The target was a KANL3/Tex30 alpha/beta hydrolase-like domain-containing protein from Synechococcales.

Target sequence (residues cited without a prefix): MGGRIASLLLDELHASTTVAAGVCLGYPFHPLGKPAQLRTHHLIDLSAPCLIFQGERDAMGRQDEVEVYSMSSAVTLQWIPDGDHSFSPRKRSGRTEEQNLCLAVQHVHSFLDSVCC

Starting antibody Fv (heavy chain H: and light chain L:, each numbered sequentially): VH: DVQLQESGPSLVKPSQTLSLTCSVTGDSISNKLLSWIRKFPGNRLEYMGYVSSTGYTAYNPSLKSRISITRDTSKNQYYLDLNSVTTEDTATYYCANPAGIYWGQGTLVTVSA VL: DIVLTQSPATLSVTPGNSVSLSCRASQSVKYYLHWYQQKSHESPRLLIKYIDELLSGIPSRFSGSGSGTDFTLSINSVETEDFGMYFCQQSDDGTRTFGGGTKLEIK

A model of the two together, with the target as the first chain:
Amino acid sequence: MGGRIASLLLDELHASTTVAAGVCLGYPFHPLGKPAQLRTHHLIDLSAPCLIFQGERDAMGRQDEVEVYSMSSAVTLQWIPDGDHSFSPRKRSGRTEEQNLCLAVQHVHSFLDSVCC
Amino acid sequence: DVQLQESGPSLVKPSQTLSLTCSVTGDSISNKLLSWIRKFPGNRLEYMGYVSSTGYTAYNPSLKSRISITRDTSKNQYYLDLNSVTTEDTATYYCANPAGIYWGQGTLVTVSA
Amino acid sequence: DIVLTQSPATLSVTPGNSVSLSCRASQSVKYYLHWYQQKSHESPRLLIKYIDELLSGIPSRFSGSGSGTDFTLSINSVETEDFGMYFCQQSDDGTRTFGGGTKLEIK
Repeated sequence: MGGRIASLLLDELHASTTVAAGVCLGYPFHPLGKPAQLRTHHLIDLSAPCLIFQGERDAMGRQDEVEVYSMSSAVTLQWIPDGDHSFSPRKRSGRTEEQNLCLAVQHVHSFLDSVCC
Repeated sequence: DVQLQESGPSLVKPSQTLSLTCSVTGDSISNKLLSWIRKFPGNRLEYMGYVSSTGYTAYNPSLKSRISITRDTSKNQYYLDLNSVTTEDTATYYCANPAGIYWGQGTLVTVSA
Repeated sequence: DIVLTQSPATLSVTPGNSVSLSCRASQSVKYYLHWYQQKSHESPRLLIKYIDELLSGIPSRFSGSGSGTDFTLSINSVETEDFGMYFCQQSDDGTRTFGGGTKLEIK
């Protein structure tokens, strides 16, 4: 259930001039089934620090797709092990959704400290 | 320019462990993935597995009890270990990114007594 | 485990003619189907990703089609540089597999 709020607001927050630093939980790099329709052009020149948590198996941007995209150095990607768009891992991974969400929370704290320094 | 290069022994005896290194230049591997693929003498390709940036691995089930893929981000290297080899493991071994854009040149490993 | 069956195993063609190579999956791989070319003494080369997306630098005589379990690589007006091995590869859901390959050779 939790962990999706920032992903639903990403395009709105990205368009805002008041966003100094952003955290996104699951970025929709492309629509489902349309991997050529990239939503990355505004990430190329982004100057504000932006942390994206992305599931490795997220169908809107899997790790193997995203690793070759062009993005600003202000964008930091933190991959969620075996996670889908909800960060839910498969049973065979040995991980739980709660473990994946806890990983994200730990990294948010570190990211905010680096921006505020 | 991202470049991948395989290295390791070209000859391994049966029952030993085949160990290969993939060295990466031109980019950091800290947020990248890597796959190992091999080509048998009959020109068949086999996807062996990959390791993700978080250390998650996915292995070909036929190799699962024998294969280990690891990495060392401080050396910018990936490793393949294949245990208990037989002559059927004779192949050219490649490292590549899972997207299939960057490939090493391949290294032939012969398993022979 | 998802099995990809390529046919034919060998395809002999005169340059200038067109060919189609088949790949069938044992279960749906959605759109996660890719095509590679491998010539002698070279590393594999990605031609097409996600069924029909041609990579930059690949000639437009190559095209892909299909859905679900049934996929086709088409080469219009085969050129001599096109001879070699062709593999389909699926990347659905973690484990990845190659088809057995089709050898394209001069007739």

All structures and changes in binding described here were predicted by computation, and none was measured.

The first candidate introduced H:S52R and H:S53G, and the result was a large decline in predicted binding. These CDR-H2 serines had donated or accepted hydrogen bonds at E56 and Q63, respectively. The variant could not be placed reliably on the target. Arginine may have been too long to exploit the charge of E56, while glycine removed a side chain altogether.

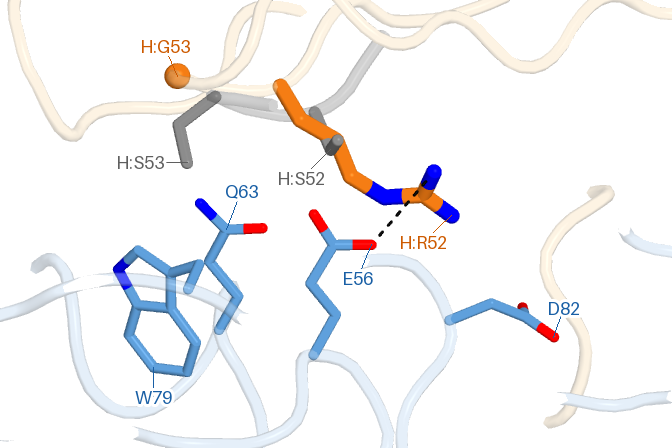
H:S52R and H:S53G near E56, Q63 and W79, with old side chains in gray, new ones in orange and target residues in blue. Here and below, any dashes link polar atoms that lie close in one sampled model; the description keeps to bonds found in a majority of the models.

With H:L33P and H:Y56M, the modelled complex seemed far more loosely bound. H:L33 in CDR-H1 had rested against Q63 and hydrogen-bonded through its backbone to E67. H:Y56 in CDR-H2 had touched D82 and S93 and hydrogen-bonded to R90. No dependable binding arrangement emerged. Proline lacks a backbone NH and methionine lacks a hydroxyl, so either swap could have contributed.

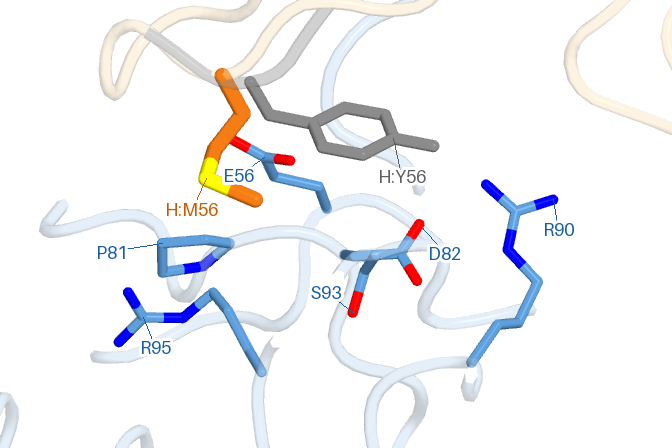
H:Y56M overlaid on the earlier design's pose, near D82, R90 and S93.

Introducing H:Y56L alone lowered predicted binding. Leucine lay against P81 and D82, but it gave up the S93 contact and the hydrogen bond to R90. The salt bridge from L:D93 to R57 also disappeared. Hydrophobic contact apparently did not repay these losses, and the starting design remained the current lead.

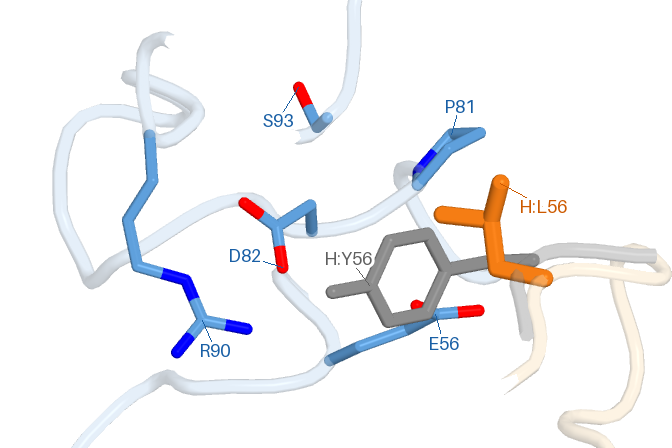
H:Y56L near P81, D82, R90 and S93.

In this binder, L:Y32F, L:T95W and L:R96I together sharply reduced expected binding. L:Y32 in CDR-L1 had leaned on R62. In CDR-L3, L:T95 had grazed R92, and L:R96 had formed a salt bridge with D64 despite lying near the positive R62. The variant's position was uncertain, so the lost charge pair, missing hydroxyl and added bulk all remained possible causes.

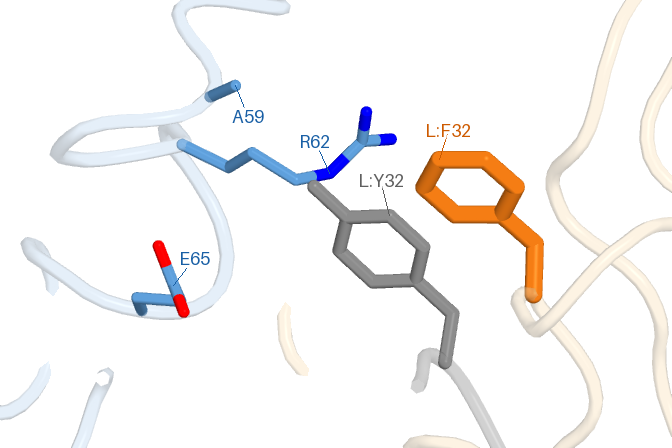
L:Y32F near A59, R62 and E65.

The candidate with H:S53D, L:Y32Q and L:E53F appeared in the prediction to bind much less strongly than the current lead. The original residues had engaged Q63, R62 and A36, respectively, and no trustworthy model showed their replacements' contacts. Aspartate near the acidic E56 was a plausible liability, as was the loss of the ring beside R62.

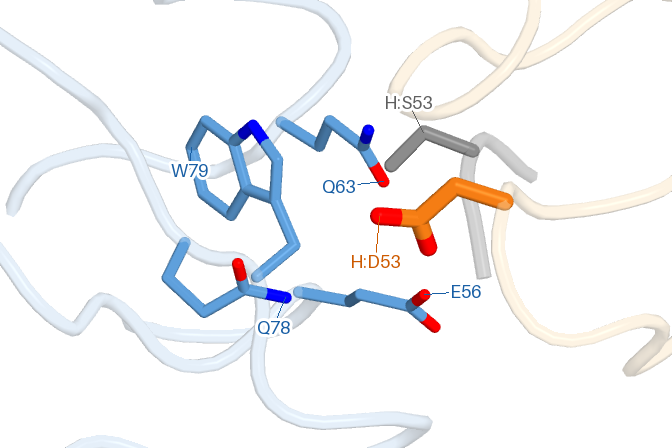
H:S53D near E56, Q63 and W79.

Introducing L:E53V and L:G94D brought an improvement in predicted binding. In CDR-L2, valine kept glutamate's contact with A36 but lost its hydrogen bond to that residue's backbone. In CDR-L3, glycine had scarcely reached R90 and R92, whereas aspartate formed salt bridges with them. Although L:D93 lost its bridges to R57 and R90, the new carboxylate was probably well placed for this basic patch. Both swaps were carried forward, their separate contributions unresolved.

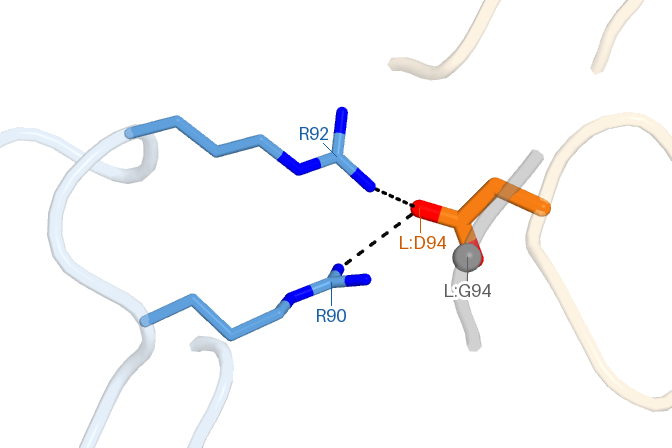
L:G94D near R90 and R92.

With L:Y50H, the modelled complex seemed about as tightly bound as before. This CDR-L2 tyrosine had contacted P35 and E65, with a hydrogen bond to the latter. The smaller histidine retained only P35, while H:N31 gained a hydrogen bond to W79. The changes may have offset each other, and the current lead stayed unchanged.

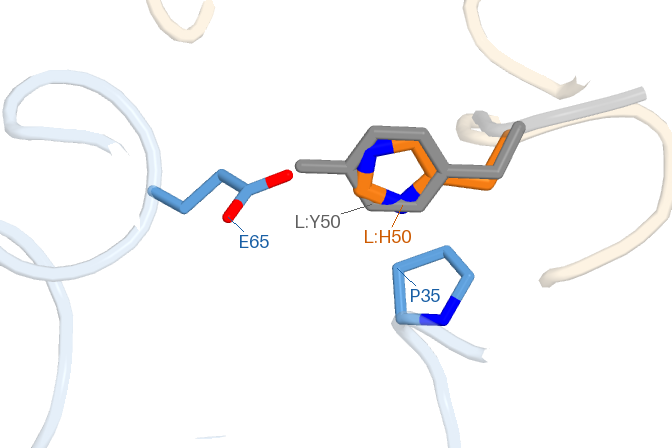
L:Y50H near P35 and E65.

Introducing H:P98L weakened predicted binding. The CDR-H3 proline had only brushed D64 and E67, and leucine made firmer contact with D64. However, H:L33 lost its backbone hydrogen bond to E67, suggesting that the new side chain disturbed this part of the site. The swap was not kept.

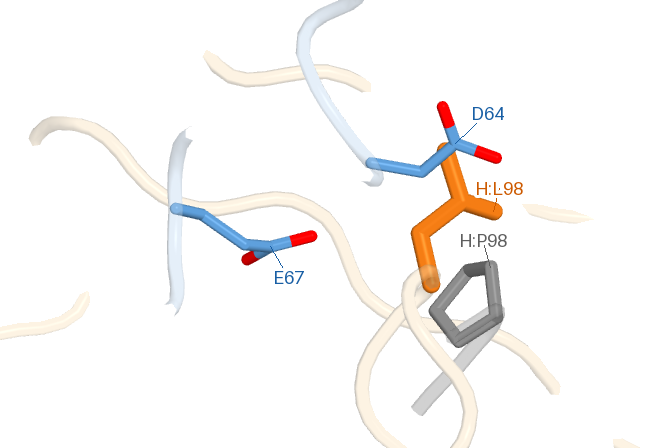
H:P98L near D64 and E67.

In this binder, H:L33R with L:Y31N greatly reduced expected binding. H:L33 had lain against Q63 and E67, with a backbone hydrogen bond to E67, and L:Y31 in CDR-L1 had covered G33. No reliable complex was obtained. Arginine might have crowded the site despite the nearby acids, or asparagine might have offered G33 too little surface.

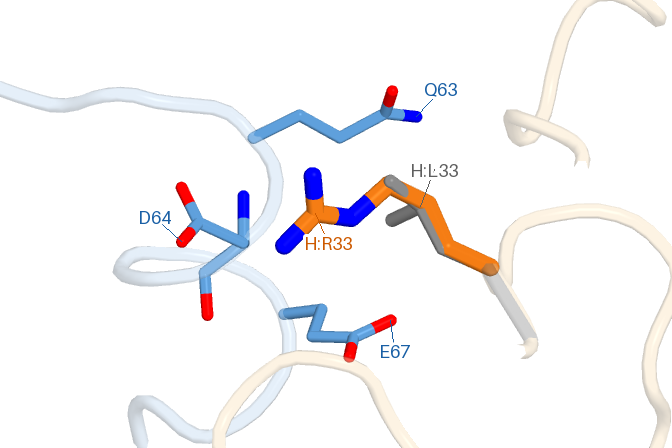
H:L33R overlaid on the earlier design's pose, near Q63, D64 and E67.

The candidate combining H:S53M and H:Y56L was predicted to bind more strongly than the current lead. Where serine had only hydrogen-bonded to Q63, methionine spread across Q63, E67 and W79 and bonded to Q63 through its backbone. Leucine again traded the R90 hydrogen bond for contact with P81 and D82. H:T54 gained a backbone hydrogen bond to E56, while H:K32 lost its bond to the E67 backbone.

Since H:Y56L alone had fared poorly, the long, flexible methionine was a plausible source of the gain. However, L:D94 now engaged R90, which may also have made tyrosine easier to spare. Both swaps were retained.

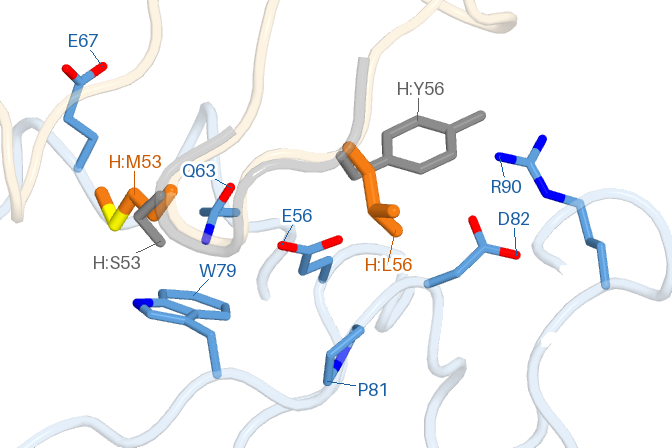
H:S53M and H:Y56L near Q63, E67, W79, P81, D82 and R90.

Introducing H:L33G, H:A58F and L:Y50H gave a rise in predicted binding. Glycine surrendered leucine's contacts with Q63, D64 and E67, but H:P98 now settled against D64 and E67. In CDR-H2, phenylalanine reached R92 where alanine had made no lasting contact. Histidine kept the P35 contact and this time also touched and hydrogen-bonded to E65.

H:M53 gained a backbone hydrogen bond to E56, and L:R96 lost its bridge to D64. The site seemed to have readjusted, with no single swap demonstrably responsible. All three entered the current lead.

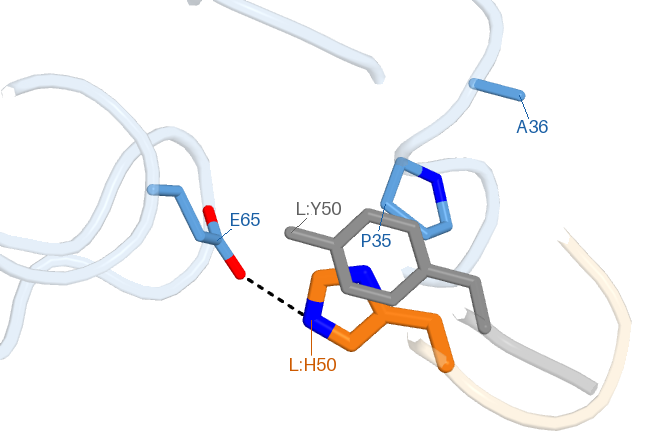
L:Y50H near P35, A36 and E65.

With L:S91D, L:D94A and L:R96I, the modelled complex seemed much more loosely bound. L:S91 had hydrogen-bonded to R62 through both backbone and side chain, L:D94 had paired with R90 and R92, and L:R96 had sat near R62. The variant had no convincing placement. Any relief of repulsion at R62 was presumably outweighed by disruption of the polar contacts of CDR-L3.

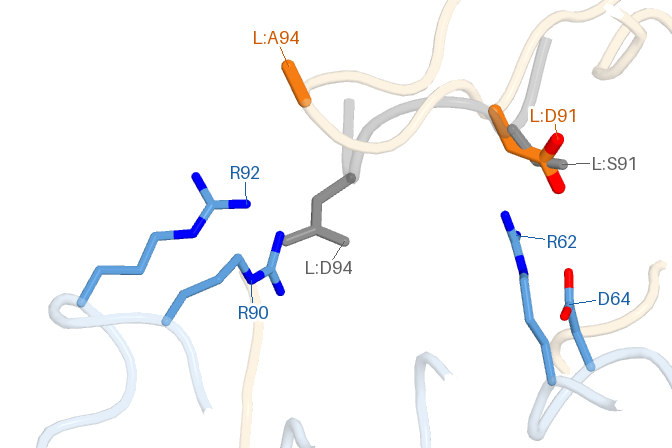
L:S91D and L:D94A overlaid on the earlier design's pose, near R62, D64, R90 and R92.

Introducing H:M53I and L:D94E lowered predicted binding. Isoleucine touched E56, Q63 and W79, but lost methionine's E67 contact and its backbone hydrogen bonds to E56 and Q63. Glutamate preserved the bridges to R90 and R92, and L:R96 regained D64. This pointed to the shorter, branched isoleucine as the likelier cause, although it was not tested alone.

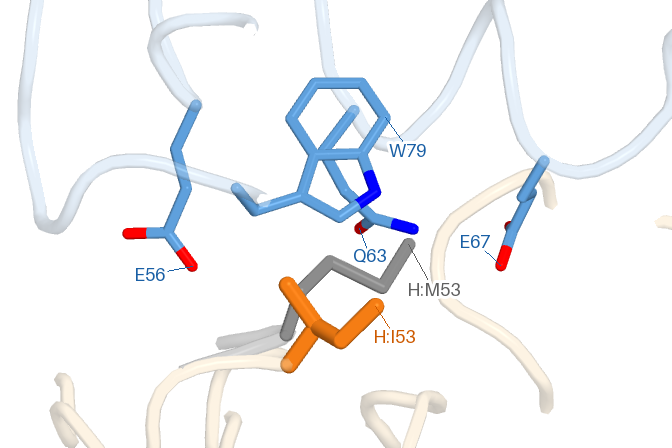
H:M53I near E56, Q63, E67 and W79.

In this binder, L:Y32D with L:H50W cut expected binding steeply. Aspartate replaced the ring's contact with R62 by a salt bridge, but L:S91 lost its hydrogen bonds to that arginine, and L:R96 no longer lay close to it. Tryptophan still touched P35 and E65, without hydrogen-bonding to E65. The new charge pair, and added contact between L:D94 and R92, apparently could not replace the lost hydrogen bonds and aromatic packing.

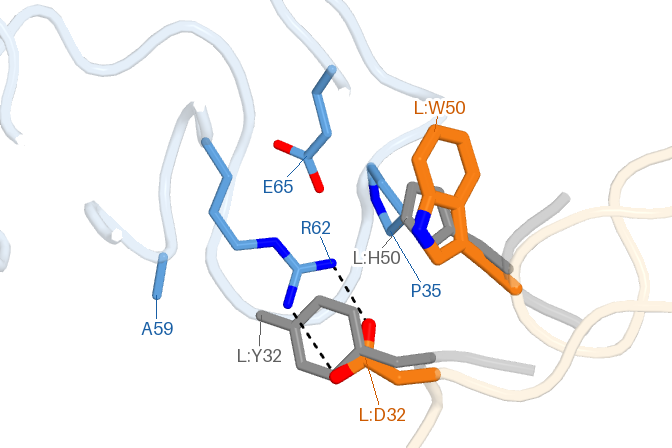
L:H50W and L:Y32D near P35, R62 and E65.

The H:M53Y candidate appeared in the prediction to bind far less strongly than the current lead. Tyrosine kept all of methionine's contacts and added a hydrogen bond to E67, while H:A99 lost contact with E67. These changes did not explain so large a decline, though a rigid ring may have fitted less comfortably than a flexible chain.

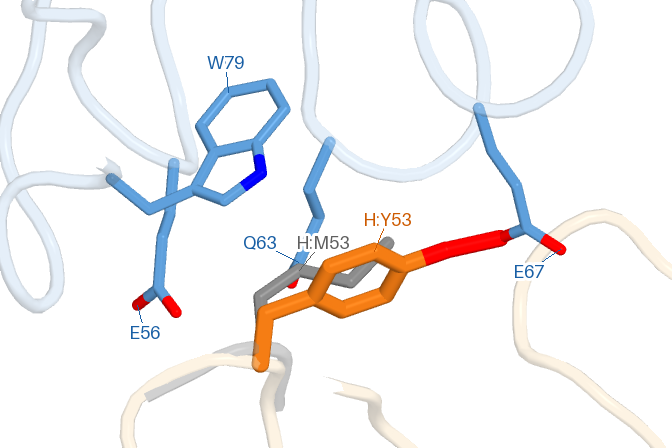
H:M53Y near E56, Q63, E67 and W79.

Introducing H:P98L into the current lead produced an improvement in predicted binding. Proline had rested on D64 and E67. Leucine lay against Q63 and D64 and made a backbone hydrogen bond to E67, which proline, having no NH, could not donate. L:R96 recovered its bridge to D64, although H:N97 lost its hydrogen bond to E67 and H:A99 its packing there.

The same swap had been unfavorable while H:L33 was present. H:L98 now made much the same contacts as that residue once had, so H:L33G had probably cleared room for it. The swap was carried forward.

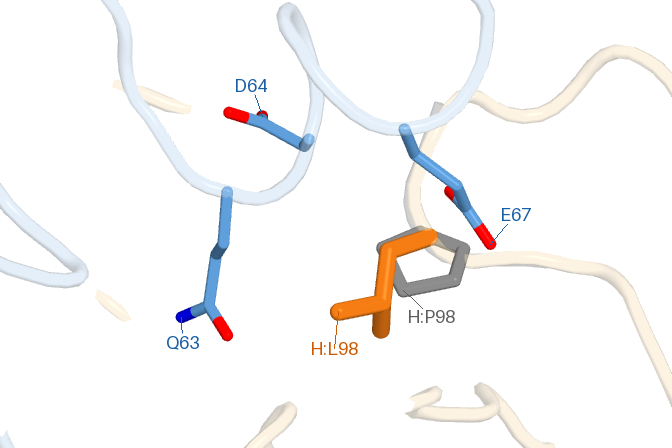
H:P98L near Q63, D64 and E67.

With H:Y50K, H:S52V and L:Y32E, the modelled complex seemed far more loosely bound. In CDR-H2, lysine lost tyrosine's slight contact with Q63, and valine touched E56 without serine's hydrogen bond. Glutamate lay against R62 and formed a salt bridge with it, but also approached the like-charged E65. H:K32 regained its bond to the E67 backbone, yet H:M53 lost its bond to E56, and the H:N97–E67 and L:Y31–P35 contacts vanished. Repulsion and lost hydrogen bonds probably shared the blame.

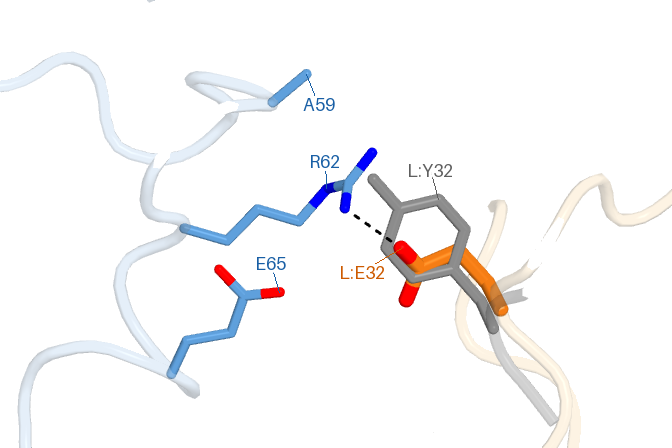
L:Y32E near A59, R62 and E65.

Introducing L:D94L lowered predicted binding. Leucine touched R90 but could not reproduce aspartate's salt bridges with R90 and R92. Made alone, this swap supported the inference that the arginines favored a negative charge over hydrophobic contact.

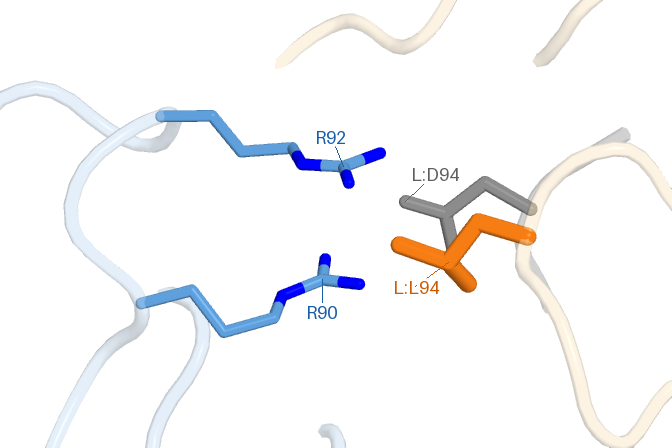
L:D94L near R90 and R92.

The best design overall therefore carried H:L33G, H:S53M, H:Y56L, H:A58F, H:P98L, L:Y50H, L:E53V and L:G94D. It was predicted to bind far better than the starting antibody, with a confidently modelled interface.

Final sequence: VH: DVQLQESGPSLVKPSQTLSLTCSVTGDSISNKGLSWIRKFPGNRLEYMGYVSMTGLTFYNPSLKSRISITRDTSKNQYYLDLNSVTTEDTATYYCANLAGIYWGQGTLVTVSA VL: DIVLTQSPATLSVTPGNSVSLSCRASQSVKYYLHWYQQKSHESPRLLIKHIDVLLSGIPSRFSGSGSGTDFTLSINSVETEDFGMYFCQQSDDDTRTFGGGTKLEIK

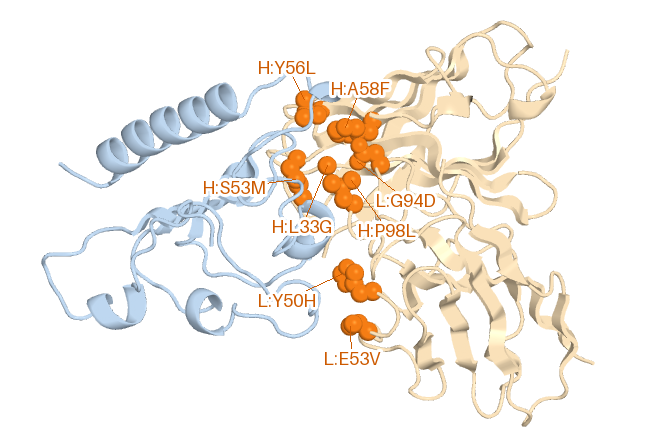
The final complex, with the target in pale blue, the binder in pale orange and side chains that differ from the start as orange spheres.

On the heavy chain, the predictions favored small hydroxyl side chains at H:52 and H:54 to hydrogen-bond with E56, and a flexible methionine at H:53 to span Q63, E67 and W79. Leucine at H:56 suited P81 and D82 in the company of that methionine. Leucine at H:98 suited Q63 and D64, with its backbone bonded to E67, once H:33 was glycine.

On the light chain, they favored an acid at L:94 for R90 and R92, and tyrosine at L:32 with serine at L:91 around R62. L:R96 paired with D64, while L:Y31, L:H50 and L:V53 covered the G33–A36 loop, with histidine also hydrogen-bonding to E65.

The predictions argued against tyrosine at H:53, a hydrophobic residue at L:94, and leucines at both H:33 and H:98. Every candidate that replaced H:S52 or L:Y32 also fared much worse, though always alongside other swaps. A new salt bridge or hydrogen bond was not enough in itself, and the value of a side chain depended on the binder residues around it.